Sequence changes in a nanobody against a Photobacterium lysozyme inhibitor domain protein

The binder covers a surface of strands and loops on the C-type lysozyme inhibitor domain-containing protein from Photobacterium. A strand of aspartates and threonines runs through this site, with aromatic and further acidic residues nearby. All structures and binding effects described here are computed estimates that await experimental testing.

Target sequence: MKAGCRKGWTRSFKVSLAAVLTIGSMPQAFADTTDARCDIHLPGSDKPSAQYLCVFSQRQGYITIERDDGVYYDFTPVGETPGNYKDSRGYPVYRQSGLGQKGLIFKLQEESVYVYWDTSELE

Starting nanobody (VHH): EVQLLESGGGEVQPGGSLRLSCAASGFTFSDSIMSWYRQAPGKQREWVSHIGKSGRTRYAESVKGRFTISRDNAKNTLYLQMSSLRAEDTAVYYCARHRPNERGFSLVWGQGTLVTVKP

Computed backbone of the complex, before any changes:
């Protein structure tokens, strides 16, 4: 019988690694990117001094925010404590709670940046 | 429950085109930011493109001018039109729905569809 022929094809059939390709255990993405609304707050103000559409990206704890007016924020994580960063000048940046599911707050040296996930107010 | 079902993947030659679709259910599609991500073998999953509620689009630099994201809210379907495909575009492509939370936003993923670009 043609057992060798079938055995050869059967061994090639082991390449049905297609079943292996269903691996849900592959590493997950680090970099997430979304549109957001960036509200700029000066110290002591209840109201933003300016509002911009912006792009928020996060990769391995690093955060970048690009405002549609061309201003760019680059936050590098500091130590093991989540929410502690330095900006591109080396000054401290702190993530603060307060917006719940609506967004994030970053406190910088001269301003706070409120990042809202819902952009509908500027569209 | 939320379901995201990708289709349209397959094998294609360099320079070729494919159109991916993602059928969505279990949430208000028109209120969601939707995105495509991809993961090549041995690499981390990377952002490809997203489209907002109003249709505003953005693209990773590596795909600008070659890929077009679109949505059809009446059909609850997200699309990715891919042109001028290259070997580096070989990956599993994932549809994702954006979901806000207190630490930022999280993504709800589909099962993915394989795109292979081979000579």
């Amino acid at each position: 019988m043609k057992a060798g022929c079938r055995k050869g094809w059967t061994r090639s059939f082991k390449v049905s690694l297609a079943a292996v390709l269903t691996i849900g255990s592959m590493p997950q993405a680090f970099a997430d990117t979304t549109d957001a609304r960036c509200d700029i707050h000066l110290p002591g103000s209840d109201k933003p001094s300016a509002q911009y559409l912006c792009v928020f990206s996060q990769r391995q704890g690093y955060i970048t925010i690009e405002r549609d007016d061309g201003v760019y924020y680059d936050f590098t994580p500091v130590g093991e404590t989540p929410g502690n960063y330095k900006d591109s000048r080396g000054y401290p940046v702190y993530r603060q709670s307060g917006l719940g599911q609506k967004g994030l707050i970053f406190k910088l040296q001269e301003e706070s940046v409120y990042v809202y996930w819902d952009t509908s107010e500027l569209e | 429950e939320v379901q995201l079902l990708e289709s349209g993947g397959g094998e294609v030659q360099p320079g070729g085109s494919l159109r991916l679709s993602c059928a969505a259910s279990g949430f208000t599609f028109s209120d969601s930011i939707m995105s495509w991500y991809r993961q090549a073998p041995g690499k981390q999953r990377e952002w490809v493109s997203h489209i907002g509620k109003s249709g505003r689009t953005r693209y990773a630099e590596s795909v600008k001018g070659r890929f077009t994201i679109s949505r059809d809210n009446a059909k609850n379907t997200l699309y990715l039109q891919m042109s001028s495909l290259r070997a580096e575009d070989t990956a599993v492509y994932y549809c994702a729905r954006h979901r806000p939370n207190e630490r930022g936003f999280s993504l709800v993923w589909g099962q993915g569809t394989l795109v292979t670009v081979k000579p």

Numbering is sequential along each chain and follows no antibody scheme. Initially, the binder's Tyr37, Trp47, His50, His98, Phe105 and Leu107 meet the target strand from Asp32 to Asp35. Each variant is made from and compared with the baseline, the best design so far.

1. R103Y replaces a CDR3 arginine that only grazes target Leu104. Predicted binding is about the same, and the baseline stays. Tyr103 rests against target Arg95, a contact that apparently adds little by itself.

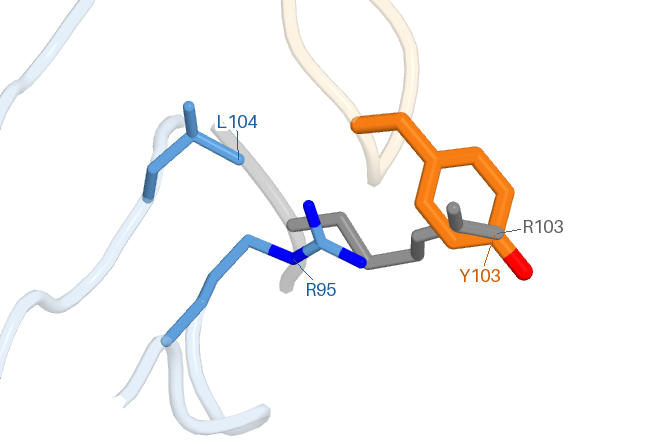
R103Y near target Arg95 and Leu104, with the old side chain gray, the new one orange and target residues blue. Dashes in these pictures mark polar contacts in a single prediction; the text counts only contacts that most of the models share.

2. F105A removes a CDR3 ring that lies against target Asp32, Thr33, Thr34 and Phe56. The variant is predicted to bind far worse and is dropped. It yields no reliable model of the complex; alanine is probably too small to cover this patch.

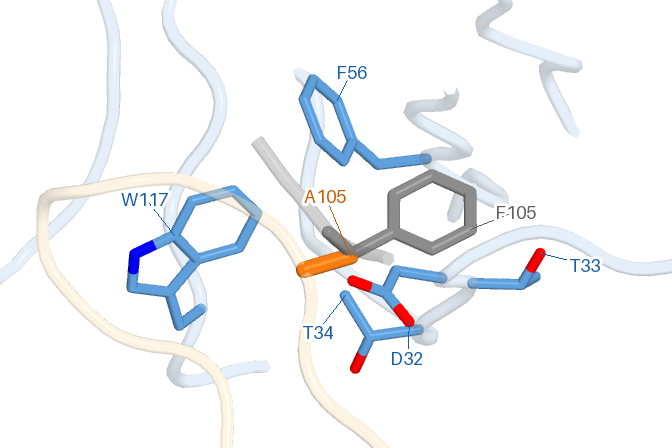
F105A with target Asp32, Thr33, Thr34, Phe56 and Trp117.

3. N101G/R103Y alters two CDR3 residues: Asn101 skims target Gly100, Gln101 and Trp117, and Arg103 skims target Leu104. Predicted binding is stronger, and both changes enter the baseline. The binder shifts, its Gly101 backbone hydrogen-bonds to target Trp117, and its Lys53 bonds to target Ser120. Tyr103 only brushes target Arg95 and Leu104. Since R103Y alone is neutral, the gain likely needs glycine, whose flexibility may help the loop settle.

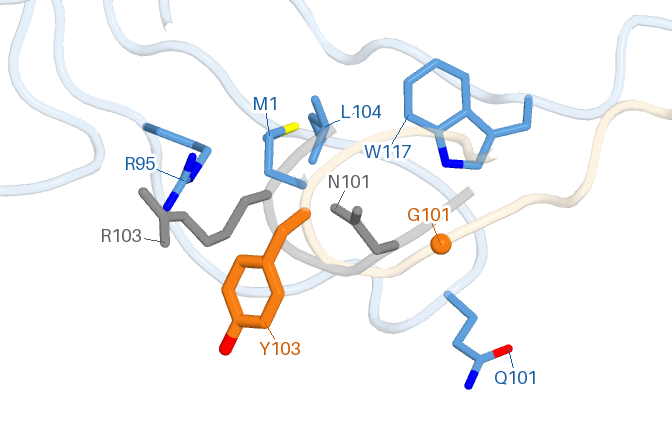
N101G/R103Y with target Arg95, Gln101, Leu104 and Trp117.

4. H98T replaces a CDR3 histidine that both presses against and hydrogen-bonds to target Thr34. The result is a large predicted loss, so histidine stays. Thr98 makes no consistent contact, and the shifted binder loses its bonds to target Trp117 and Ser120 and its packing against target Gly100. Threonine seems too short to anchor the loop to the strand.

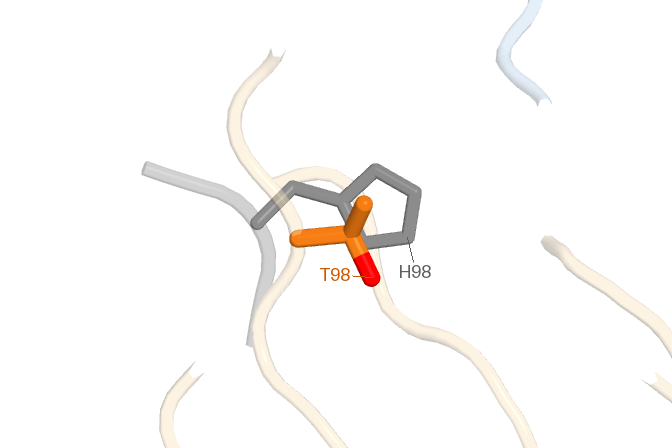
H98T, with the old binder laid onto the new pose and no target residue close enough to draw.

5. F105Y/S106E adds a hydroxyl and a neighboring negative charge. Phe105 now contacts target Asp32, Thr33, Thr34, Phe56, Gln58 and Trp117, and its backbone bonds to that glutamine; binder Ser106 has no lasting contact. The predicted effect is strongly negative, and neither change is kept. The variant cannot be placed reliably. Burying a hydroxyl may be costly, but so may bringing glutamate toward an acidic surface.

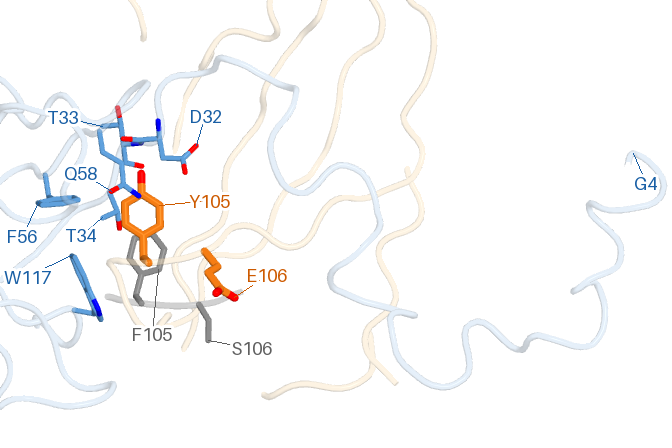
F105Y/S106E with target Asp32 to Thr34, Phe56, Gln58 and Trp117.

6. G101T adds a branched side chain where the binder's backbone bonds to target Trp117. Predicted binding is weaker, and glycine is retained. Thr101 lacks that bond and merely grazes target Leu104. Other binder residues gain contacts with target Asp35 and Arg95 but lose them with target Gly100, Trp117 and Ser120. Threonine may restrict a loop shape that glycine allows.

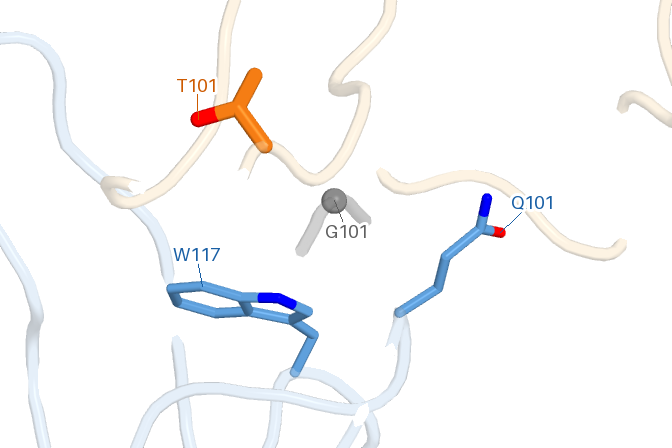
G101T with target Gln101 and Trp117.

7. P100E/F105H replaces the proline resting on target Trp117 and the phenylalanine spanning the target's strand and aromatic residues. This variant is predicted to bind much worse, leaving the baseline unchanged. No dependable pose emerges. Both changes make nonpolar contact residues polar, and either could be responsible.

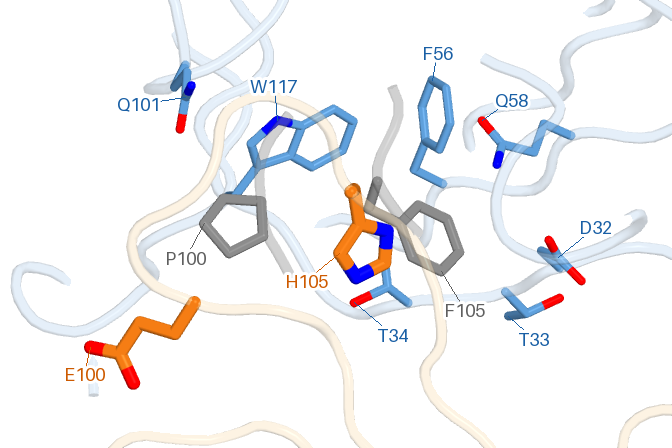
P100E/F105H laid onto the earlier pose, with target Asp32 to Thr34, Phe56, Gln101 and Trp117.

8. F105W enlarges the ring that contacts target Asp32 to Thr34, Phe56, Gln58 and Trp117. A large predicted loss follows, and the change is discarded. Trp105 still reaches target Thr34, Phe56 and Trp117, but the binder shifts, forming a backbone bond with target Ala31. Binder Tyr37 switches its hydrogen bond from target Thr33 to Asp32, and binder Arg58 loses its salt bridge to target Asp35. The bulkier ring appears to push the interface out of alignment.

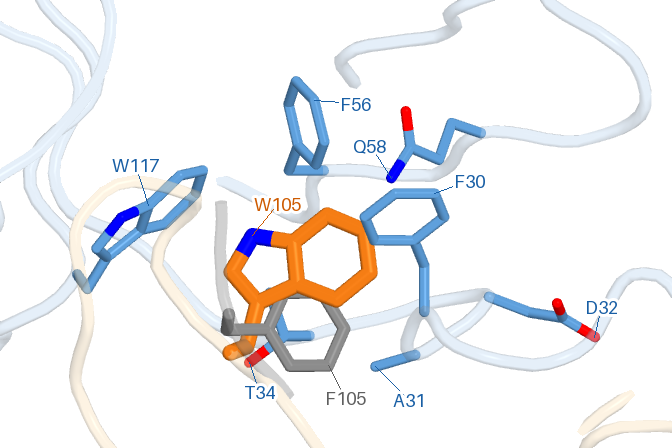
F105W, with the old binder laid onto the new pose, near target Ala31, Thr34, Phe56 and Trp117.

9. R99E/G101S reverses the charge of an arginine with no stable target contact and replaces the glycine bonded to target Trp117. The predicted effect is negative, so both are set aside. Ser101 keeps the backbone bond, but the pose moves: binder Arg58 trades target Asp35 for Glu66, and the bond to target Ser120 disappears. Keeping the backbone bond is evidently insufficient, although the two changes cannot be separated.

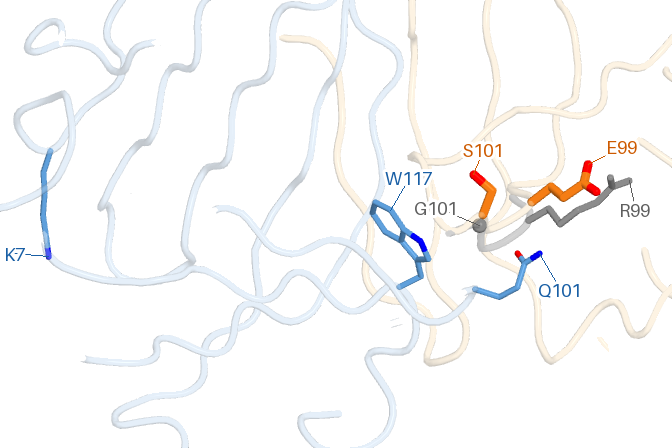
R99E/G101S with target Lys7, Gln101 and Trp117.

10. G104Y/F105S moves aromatic bulk one position along CDR3. Gly104 lightly touches target Gln58, Leu104 and Trp117, while Phe105 covers the patch around target Thr34. Predicted binding is far weaker, and the baseline stands. Without a trustworthy pose the cause is uncertain, but serine plausibly leaves the patch uncovered, as alanine would.

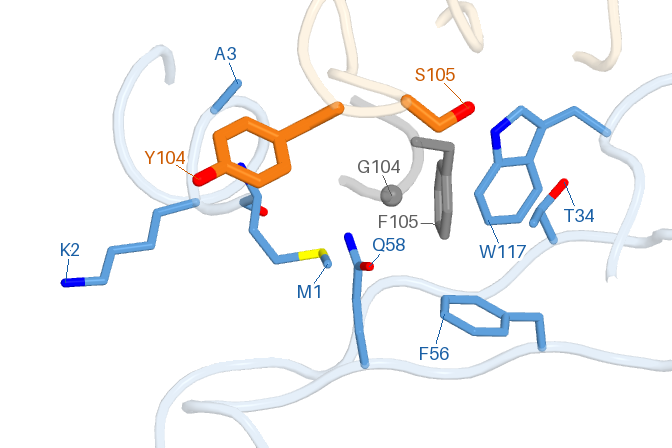
G104Y/F105S laid onto the earlier pose, with target Thr34, Phe56, Gln58 and Trp117.

11. H50Y/F105G removes the same ring and replaces a CDR2 histidine that lies along target Thr33 to Asp35, hydrogen-bonding to the aspartate. The pair brings a large predicted loss and is not carried forward. No binding geometry is well supported. Losing the side chain at binder position 105 could suffice, so the effect of Tyr50 remains unknown.

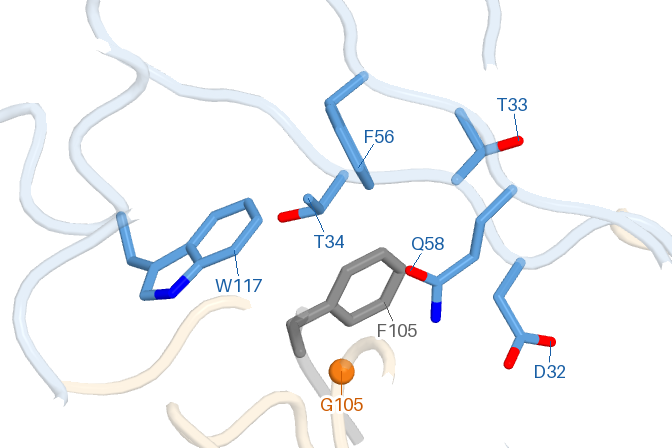
F105G laid onto the earlier pose, with target Asp32 to Thr34, Phe56, Gln58 and Trp117.

12. E102R reverses the charge of a CDR3 residue that leans on target Gly100. The variant is predicted to bind better and becomes the baseline. Arg102 makes the same contact, so contacts do not explain the gain. A positive charge may simply suit this acidic site better.

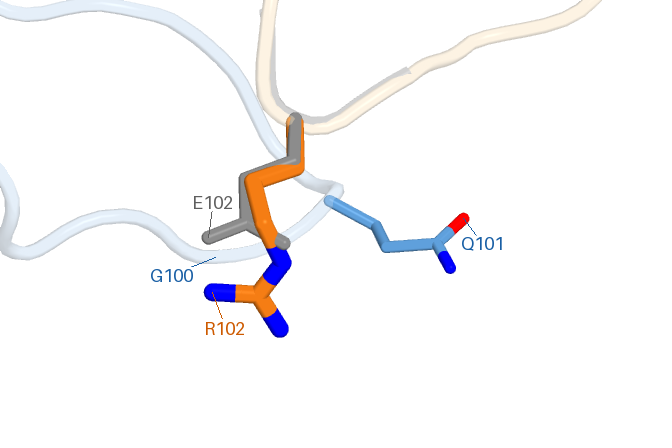
E102R with target Gly100 and Gln101.

13. F105L puts an aliphatic side chain in place of the ring touching target Asp32 to Thr34, Phe56, Gln58 and Trp117. The predicted effect is positive, and leucine joins the baseline. Leu105 keeps the three strand contacts and the backbone bond to target Gln58, but no longer packs against the aromatic residues. Contacts from binder Lys53 and Ser54 to target Ser120 and Glu123 also lapse. This suggests that a moderately sized nonpolar group on the strand matters more than aromaticity, though the contacts do not show why leucine surpasses phenylalanine.

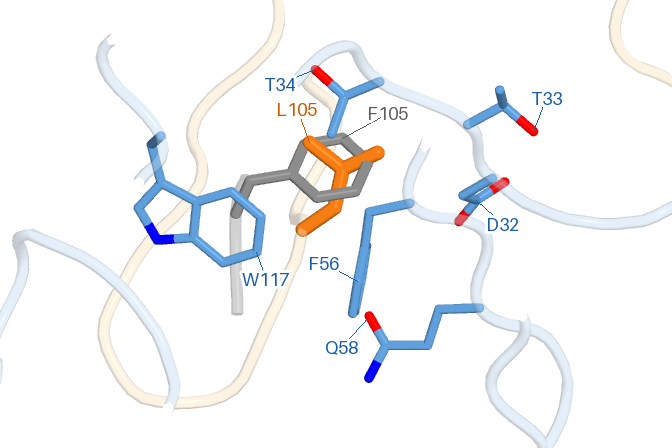
F105L with target Asp32 to Thr34, Phe56, Gln58 and Trp117.

14. L105H introduces a polar ring where leucine covers target Asp32 to Thr34. Predicted binding is much weaker, so leucine remains. The complex cannot be modelled with confidence. Because histidine is broadly comparable in size to leucine and phenylalanine, polarity is the likelier cause.

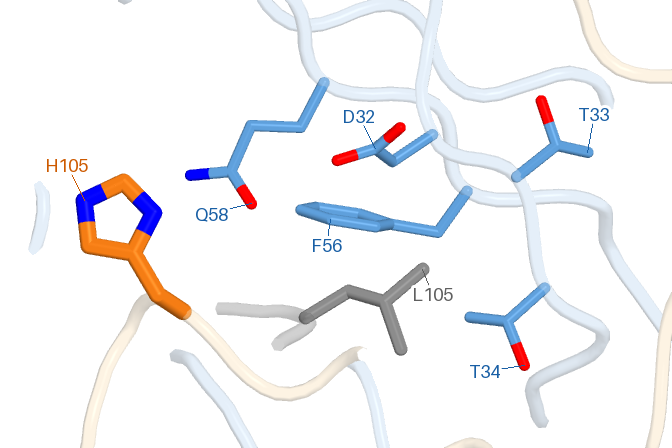
L105H laid onto the earlier pose, with target Asp32 to Thr34, Phe56 and Gln58.

15. R58M replaces a CDR2 arginine that forms salt bridges with target Asp35 and Asp68 and rests on target Val55. There is a predicted loss, and arginine is kept. Met58 preserves the valine contact but neither salt bridge, which points to the charge as the useful feature.

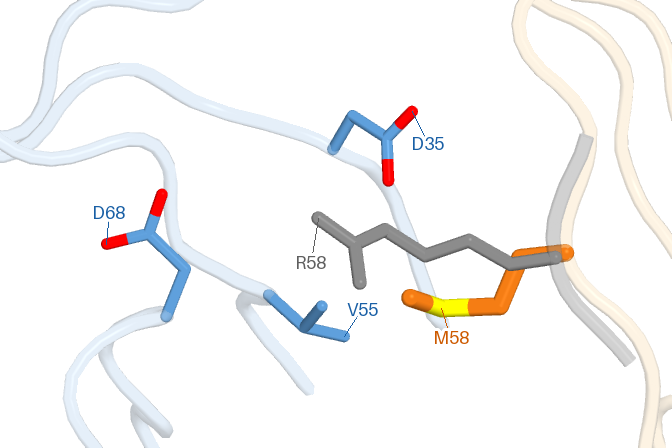
R58M with target Asp35, Val55 and Asp68.

The best design is variant 13, carrying N101G/E102R/R103Y/F105L. It is predicted to bind far better than the starting nanobody, with a confidently modelled interface.

Final sequence: EVQLLESGGGEVQPGGSLRLSCAASGFTFSDSIMSWYRQAPGKQREWVSHIGKSGRTRYAESVKGRFTISRDNAKNTLYLQMSSLRAEDTAVYYCARHRPGRYGLSLVWGQGTLVTVKP

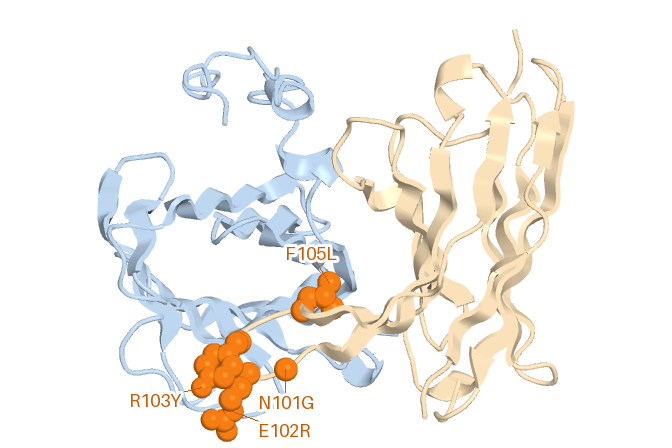
The final complex, with the target pale blue, the binder pale orange and side chains that differ from the start as orange spheres.

The predictions favor a binder that closely covers the target strand from Asp32 to Asp35. On the binder, this means a medium-sized nonpolar side chain at 105, preferably leucine, a hydrogen-bonding histidine at 98, and an arginine at 58 to pair with target Asp35 and Asp68. Binder Tyr37, Trp47, His50 and Leu107 also line the strand, and binder Pro100 meets target Trp117, but none is tested alone. Within CDR3, flexible glycine is favored at 101 and arginine over glutamate at 102, while tyrosine at 103 shows no benefit by itself. The predictions disfavor tiny, polar or oversized residues at 105, threonine at 98 or 101, and loss of the positive charge at 58.